The surface this binder covered was a patch of aromatic and other oily side chains, spread over a few helices and loops and bordered by polar and charged groups. It belonged to phospholipase A2 A2-actitoxin-Cgg2a-like, from Diadema.

Target sequence: MFAILVDYRQRPANVYVSHTAGGTQRRTPRSAFQLAAMIKCVTGRSSWDFYGYGCWCGLGGEGQTVDSLDECCKRHDECYQDLVNSKVCSTMDLYLGFYHFNRRHCEEKSLPNISCDDAMTACKISLCECDLQVALCFAKNQYNPKNAHYNRKFCLP

Starting minibinder, 63 residues: QLSPEEQRKTALFKEALKRLYQGYQDQLKANEEEDPGDKQLDEDFEKIFIMMTQIIYNKVFNQ

The predicted pose of the binder on its target:
């Protein structure tokens, strides 16, 4: 069931459990505009190819990861959670903390180069670094189509 | 007759949506300047804007 502002209907699944390994923490999607541009630059894939992948990519996350690509997403969720827990960022900064980064050689698949601008707030620099980590992680791990659009009922804590 | 809490949340959401829309428009402009004719990323930005609007709505009104 979906309701959205401008005739689109999406209902993200949200389940929160805030604890370590064996606990469950579900997060809303982390596809910011800048993250989407990074992912496309280093993988050649739309960020939406990763939405709903495994147990951790896209909306929320819980349970064991299904492969190394899904582990990238779990680490990304933890990276964001650490920023909020340490008060480097507010919760709303995860959604409205637009940062600036440089992307070069995206059309040269052997040498994409992404750098985070260091003339930003600590929160924005840290968000950029979390996103760069997951984009590079996606680029070096195998995409298994069988784990795309994963049935999250199997992601039990 | 919205309660004071509902009025505060509505104002917060309107301001957040204004900032999100500006961020979306800024990204469309930056992508046009950097990679003219790459419509795939622009389409992804639109989907992100729609999804983020829903996420922000839920965060504001479900707190």
């Amino acid at each position: 069931m979906f309701a959205i502002l401008v005739d689109y209907r999406q209902r993200p699944a949200n389940v929160y459990v805030s604890h370590t390994a064996g606990g469950t923490q579900r997060r809303t999607p982390r596809s910011a505009f800048q993250l989407a541009a990074m992912i496309k630059c280093v993988t050649g894939r739309s960020s939406w190819d990763f939405y709903g992948y495994g147990c951790w990519c896209g909306l929320g996350g819980e349970g064991q990861t299904v492969d190394s690509l899904d582990e990238c997403c779990k680490r990304h969720d933890e990276c964001y959670q650490d920023l909020v827990n340490s008060k480097v960022c507010s919760t709303m900064d995860l959604y409205l903390g637009f940062y600036h980064f440089n992307r070069r050689h995206c059309e040269e698949k052997s040498l994409p180069n992404i750098s985070c601008d260091d003339a930003m707030t600590a929160c924005k620099i840290s968000l950029c670094e979390c996103d760069l980590q997951v984009a590079l992680c996606f680029a070096k791990n195998q995409y298994n189509p069988k784990n795309a659009h994963y049935n999250r009922k199997f992601c039990l804590p | 007759q919205l309660s004071p809490e509902e009025q505060r949340k509505t104002a917060l959401f309107k301001e957040a949506l204004k900032r999100l829309y500006q961020g979306y428009q800024d990204q469309l402009k930056a992508n046009e300047e950097e990679d003219p004719g790459d419509k795939q990323l622009d389409e992804d930005f639109e989907k992100i804007f729609i999804m983020m609007t829903q996420i922000i709505y839920n965060k504001v009104f479900n707190q």

The structures and outcomes here all came from computer prediction, not from an assay.

The binder laid two helices across the patch. L20, Y24, Q27, F45, I48 and F49 gathered around target F33, while the far end of the second helix lay against target Y95 and L96. At the border, E34 paired with target R103 and D38 with target K40. Residues belong to the binder unless marked as the target's, and each candidate was made from the running best, initially the starting design.

What L20I/F49L/M52R did, basically, was reduce predicted binding. I20 still met target F33, L96 and F98, and L49 still met target F33. R52 stayed against target Y95 and added a hydrogen bond to its backbone, but the binder shifted position. A charge may have suited this oily spot less well than methionine, though the other swaps could share the blame.

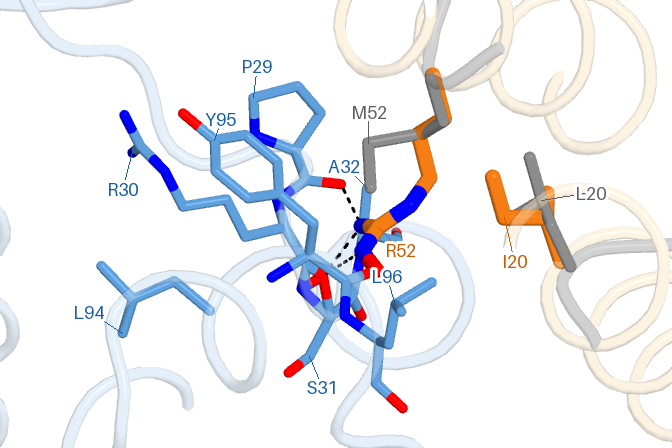
M52R and L20I near target P29, Y95 and L96, with old side chains in gray, new ones in orange and target residues in blue. Here and below, any dashes link polar atoms that lie close in one sampled model; the description keeps to bonds found in a majority of the models.

For L20V/Q40T/M52V, predicted binding was lower. The short valines hardly reached the old partners: target F33, L96 and F98 for position 20, and target Y95 for position 52. T40 hydrogen-bonded to target K40, but D38 lost its salt bridge to that lysine. Underfilled hydrophobic packing was a likely cost.

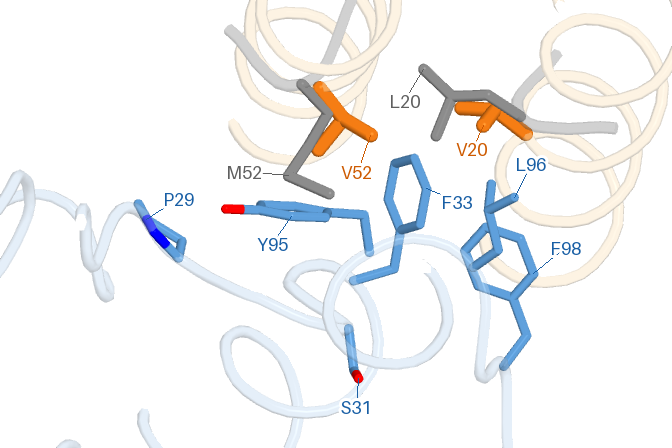
L20V and M52V beside target F33, Y95, L96 and F98.

Modeled next was I48D/N58T, which appeared to enhance binding and became the running best. In the second helix, I48 had rested on target A32, F33 and W48. Aspartate stayed against the phenylalanine and hydrogen-bonded to the tryptophan, whose ring NH makes a good partner for a carboxylate. Q27 also gained a hydrogen bond to target Q34. Position 58 had no lasting contact either way, so D48 seemed the likelier contributor.

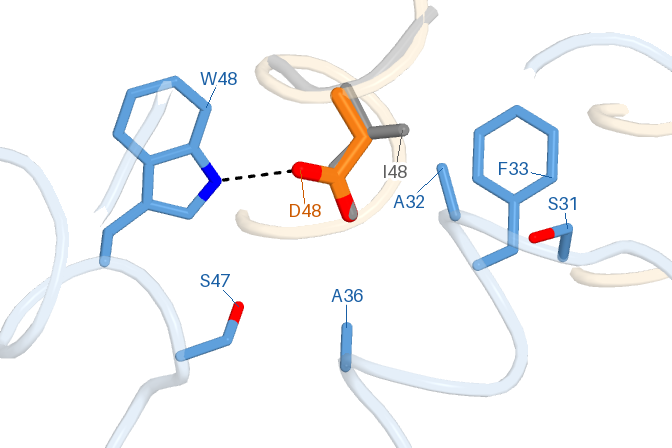
I48D among target A32, F33 and W48.

The modeled complex suggested that L41I/I56M/K59Q, versus the running best, loosened binding greatly. L41 had sat on target A36, A37 and K40, I56 had lain toward target L96, and K59 had grazed target T91, M92 and Y95. The candidate could not be placed reliably, so no new contacts explained the loss. Isoleucine branches closer to the backbone than leucine and may have fitted poorly over the alanines.

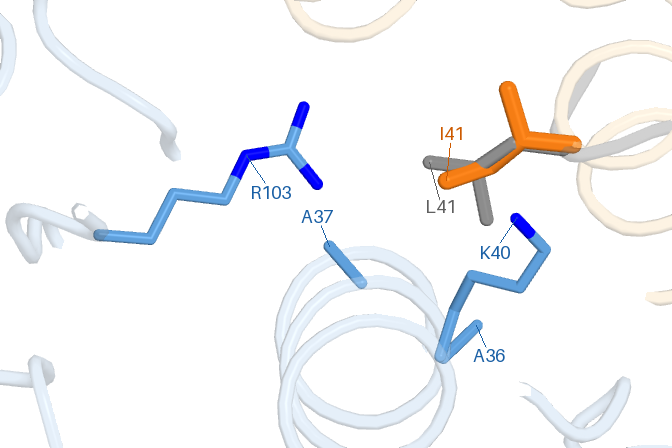
L41I laid onto the earlier pose, near target A36, A37 and K40.

What K39E/F45I/F49L/K59M did was boost predicted binding, and all four swaps were carried forward. Where lysine had only brushed target T91, M92 and Y95, methionine settled against them, plausibly because an uncharged, flexible chain suits that largely nonpolar site. I45 and L49 kept touching target F33 without aromatic rings, and position 39 stayed off the target. F49L had also been in a losing candidate, a reminder that a group's result need not describe each member.

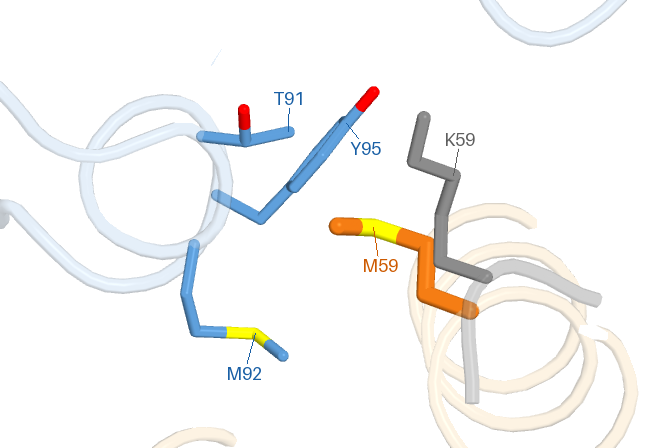
K59M beside target T91, M92 and Y95.

For G23L/N31Y, predicted binding was far lower. In the first helix, G23 had lain just within reach of target F33 and F98, and N31 had hydrogen-bonded to target R103. Leucine may have crowded the rings, or tyrosine may have broken that bond, but with no dependable pose both ideas remained guesses.

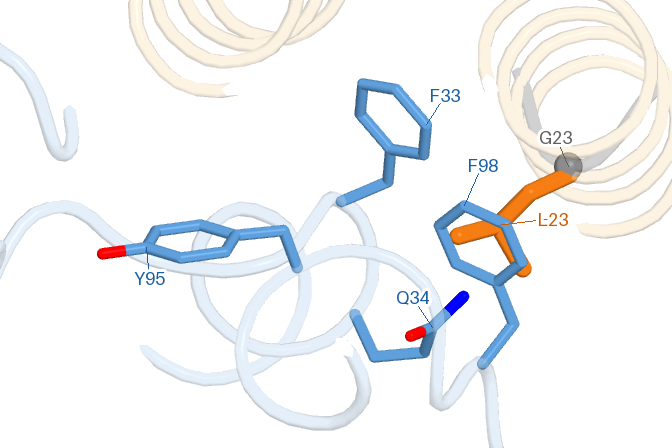
G23L laid onto the earlier pose, near target F33 and F98.

The next candidate modeled was Q40E/D42E, and it appeared to leave binding essentially unaffected. E40 kept glutamine's contact with target S46 and added a salt bridge to target K40, while position 42 engaged nothing on the target. An ion pair near solvent often gains little over contact with water, which may be why the running best stood.

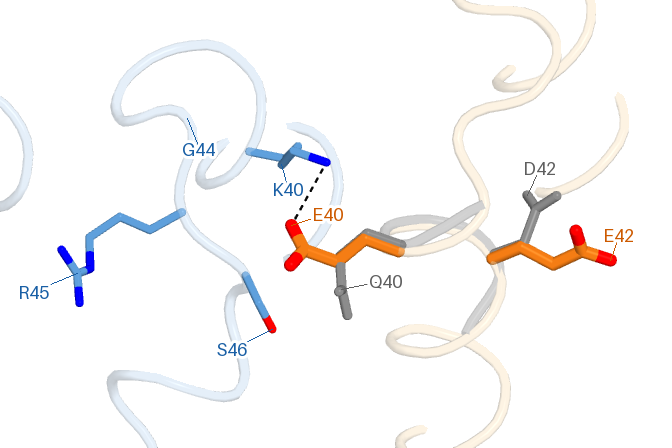
Q40E and D42E with target K40 and S46.

Modeling suggested that L20M/N31Q/D38E loosened binding sharply. Each swap lengthened a side chain that already had a partner: L20 on target F33, L96 and F98, N31 on target R103, and the loop's D38 on target K40. No trustworthy pose emerged. Reach may have mattered as much as chemistry, though no single swap could be blamed.

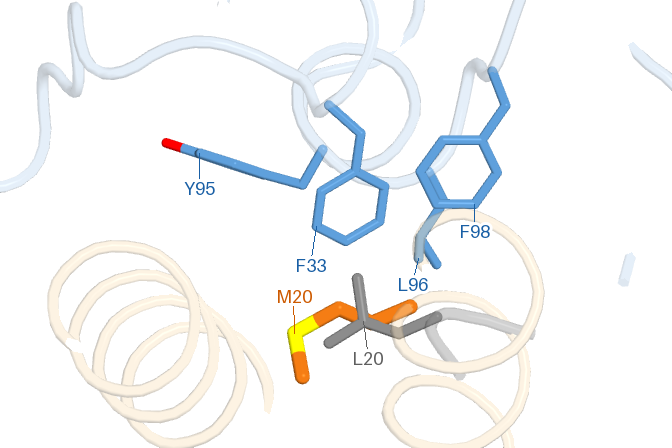
L20M laid onto the earlier pose, near target F33, L96 and F98.

What D42E/Q54L did, basically, was leave predicted binding as it was. Neither second-helix position held a steady contact with the target before or after, so the longer acid and the new leucine presumably had little to act on. Neither was kept.

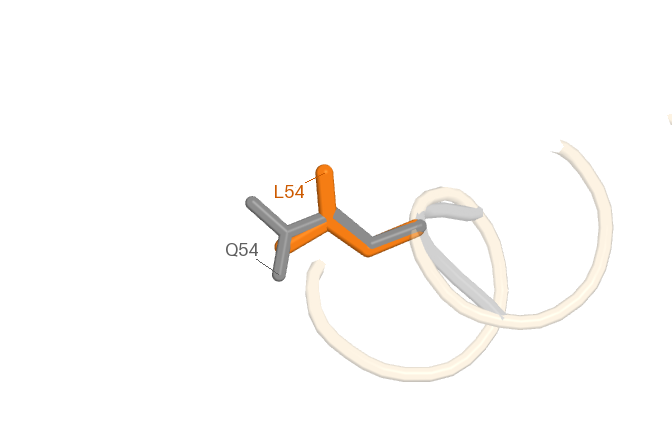
Q54L with the old binder laid onto the new pose and no target residue close enough to draw.

For D44M/I45L/D48P/I55Q, predicted binding was much lower. D44 had hydrogen-bonded to target S46, to the backbone of target S47 and, through its own backbone, to target W48. Methionine traded that network for packing against target A36, K40 and S46. P48 gave up aspartate's hydrogen bond to target W48, and proline tends to kink a helix. L45 stayed on target F33 and Q55 on target Y95, but D38 lost its salt bridge. Removing the two aspartates looked like the main damage.

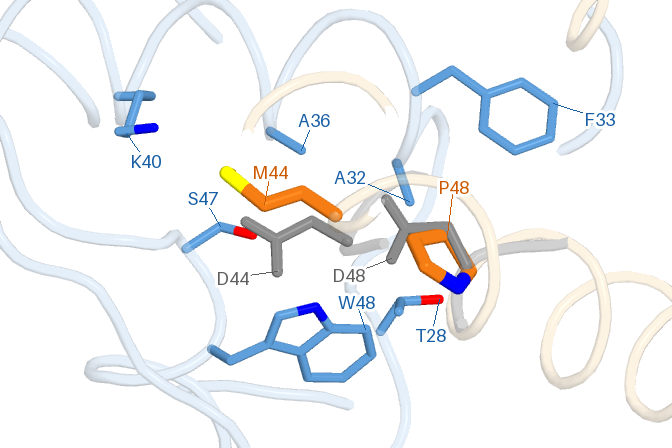
D48P and D44M near target F33, K40, S47 and W48.

When E6M/Q40E/T58Q was modeled, binding appeared about the same, and the swaps were set aside. E40 again formed a salt bridge with target K40 to no evident benefit. Position 6 remained clear of the target, and Q58 only skimmed target Q10, where threonine had made no steady contact.

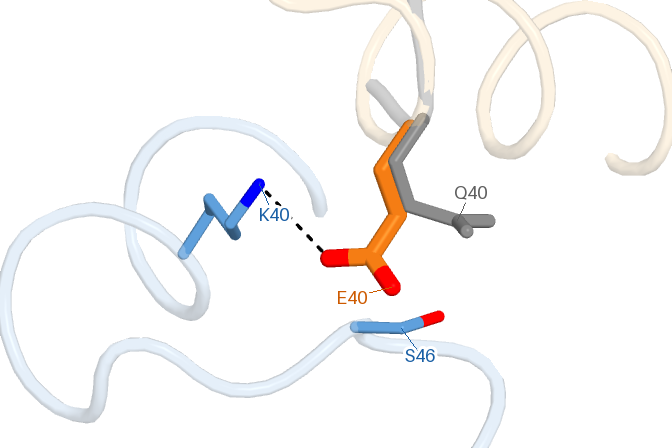
Q40E near target K40 and S46, with the old binder laid onto the new pose.

The modeled complex suggested that K14S/Q54L did not appreciably change binding, so the running best stayed. Position 14 in the first helix and position 54 in the second lacked a stable target partner in either form, which probably explained the indifference.

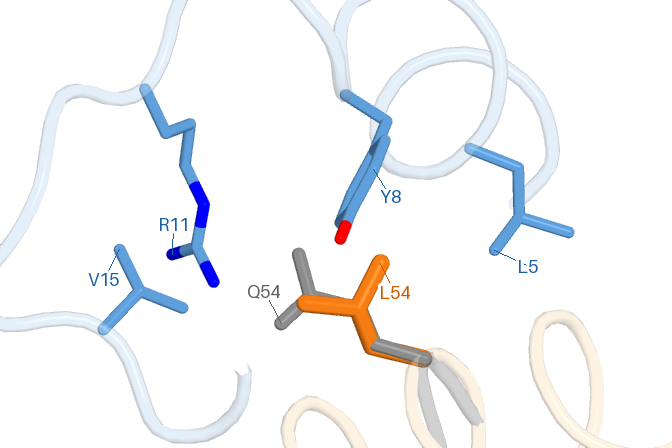
Q54L near target L5, Y8, R11 and V15, with the old binder laid onto the new pose.

What K14S/D35A/T58Q did was raise predicted binding, making this the running best. In the loop, D35 had formed a salt bridge with target R103 but also sat near the negative target E107. Alanine gave up both the attraction and the repulsion. Q58 now leaned on target R26, M51 and I55 picked up target P29, and Q40 regained target K40, while S14 made no steady contact. K14S and T58Q had each appeared in neutral candidates, which pointed toward relief of the charge clash, although the swaps may have worked together.

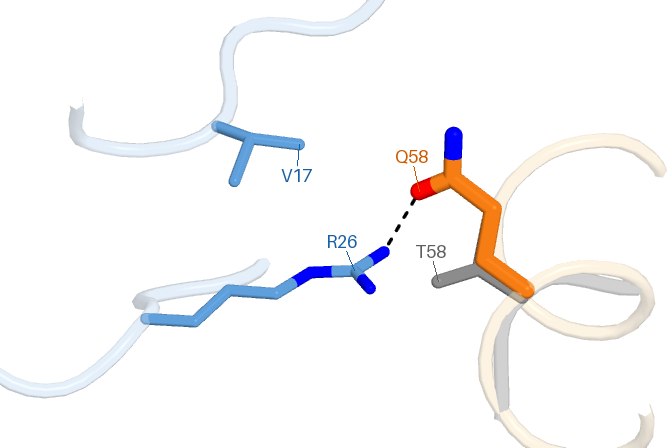
T58Q near target V17 and R26, with the old binder laid onto the new pose.

For E34G/Q58K, predicted binding was roughly steady, and neither swap was adopted. Glycine lost the salt bridge from E34 to target R103, lysine let go of target R26, and M59 slipped off target T91. The contacts did not explain why this cost so little, unless these outlying interactions were weak to begin with.

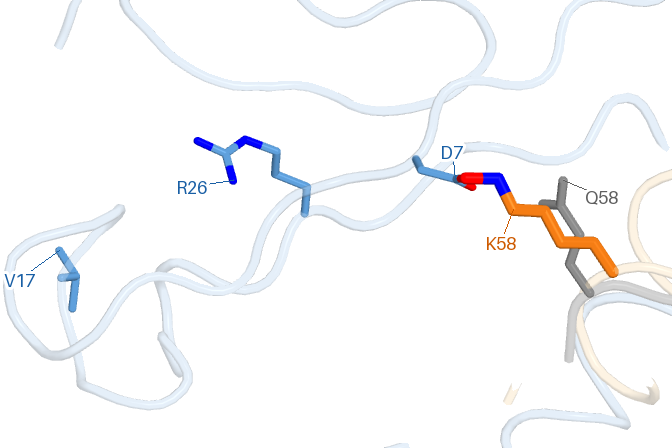
Q58K with target D7, V17 and R26.

Modeled in this case was S14T/Y24D, and it appeared to impair binding severely, leaving no credible pose. S14 had been off the interface, whereas Y24 had rested against target F33. Replacing an aromatic ring with a short, charged side chain beside that phenylalanine was the more probable cause.

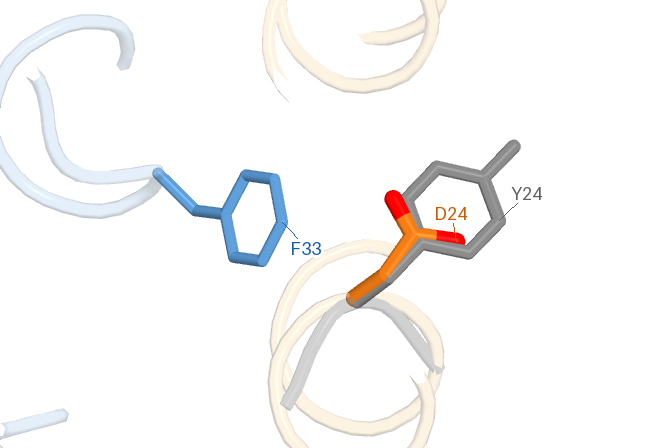
Y24D laid onto the earlier pose, beside target F33.

The prediction suggested that R19A/Q27E loosened binding relative to the running best. A19 still touched target L96. E27 kept glutamine's contacts with target F33 and Q34 and even added a salt bridge to target R103. However, M51 and I55 came off target P29, and Q40 off target K40. Those losses, the smaller side chain at 19 or the cost of partly burying a charge may have outweighed the new pair.

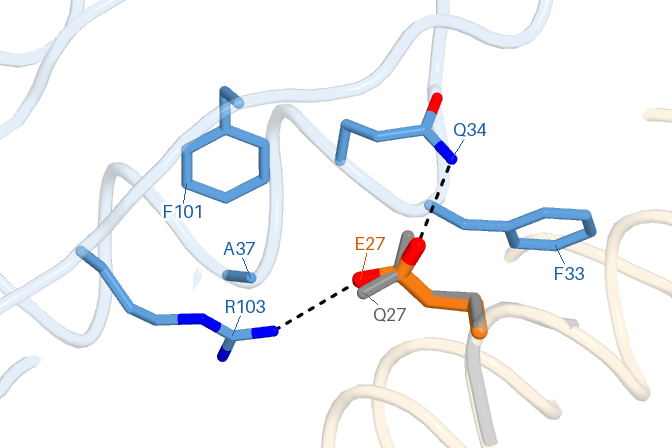
Q27E among target F33, Q34 and R103.

What Q27G/D48F did, basically, was cut predicted binding by a wide margin. Glycine lost the side-chain contacts with target F33 and Q34, and the binder moved, forming a backbone hydrogen bond from G27 to target R30. F48 lay against target F33, A36 and W48 but could not replace aspartate's hydrogen bond. The two polar side chains may have helped hold the helices in register, and glycine may also have weakened the first helix.

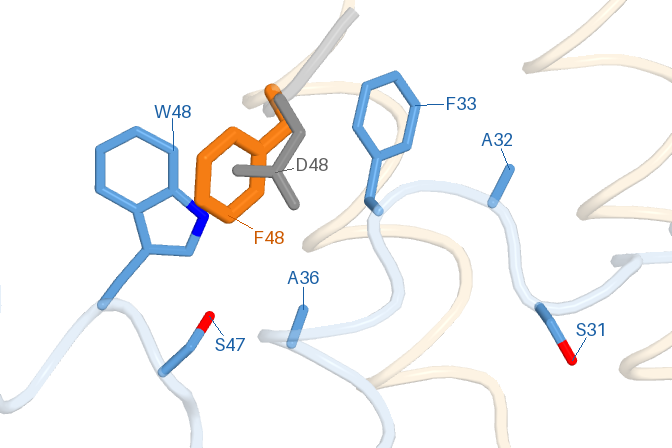
D48F among target F33, A36 and W48.

For I50D/I55Q, computed binding was about level, and the running best was retained. D50 found a salt bridge with target R11 where isoleucine had had no partner. Q55 kept target Y95 but exchanged target P29 for target L59. The pose moved and some packing elsewhere fell away, including I56 on target L96, so gains and losses may have canceled.

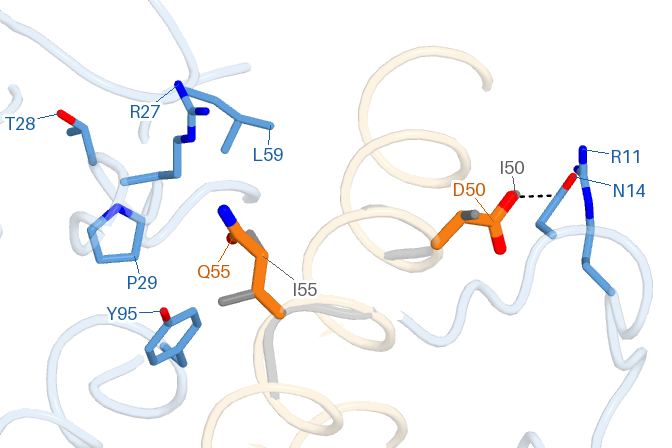
I55Q and I50D near target R11, P29, L59 and Y95, with the old binder laid onto the new pose.

With R19M/I55E modeled, binding appeared largely unaffected, and the swaps were not kept. Methionine lay on target L96 as arginine had, suggesting that this contact needed no positive charge. E55 held on to target Y95 but not target P29. M51 also left that proline and I56 left target L96, losses whose low cost the contacts did not explain.

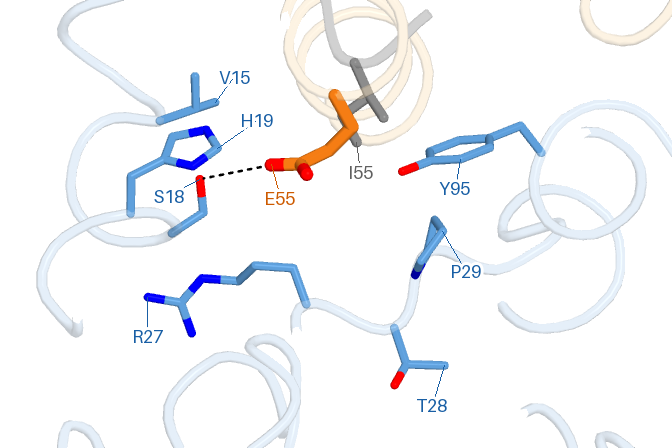
I55E near target T28, P29 and Y95.

The best design overall carried K14S/D35A/K39E/F45I/I48D/F49L/N58Q/K59M, with position 58 having passed through threonine. It was predicted to bind far better than the start, through a confidently modeled interface.

Final sequence: QLSPEEQRKTALFSEALKRLYQGYQDQLKANEEEAPGDEQLDEDIEKDLIMMTQIIYQMVFNQ

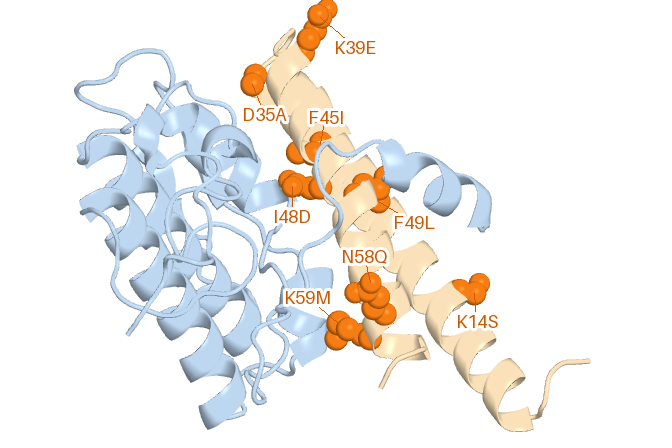
The final complex, with the target in pale blue, the binder in pale orange and side chains that differ from the start as orange spheres.

For this target, the predictions favor a hydrophobic collar around target F33: leucine at 20, tyrosine at 24, and nonpolar side chains at 45 and 49, where aliphatic ones suffice. They favor extending that surface with M52 and M59 on target Y95, and with L41 over target A36 and A37. Around it they favor well-placed polar groups, especially D44 and D48 toward target S46, S47 and W48, along with neutral Q27 at target Q34, N31 at target R103 and D38 at target K40. A small, uncharged residue at 35 appears to suit the neighborhood of target E107, while positions 34, 40, 42, 54, 55 and 58 allow some variety.

Because the swaps came in groups, these preferences are inferences. The predictions lean against shrinking or reshaping L20, adding bulk at 23 or 31, putting charge at 24, 27 or 52, and replacing the aspartates at 44 and 48 with oily residues or proline. They also give little reason to chase extra salt bridges at the rim, since no candidate that added one improved predicted binding.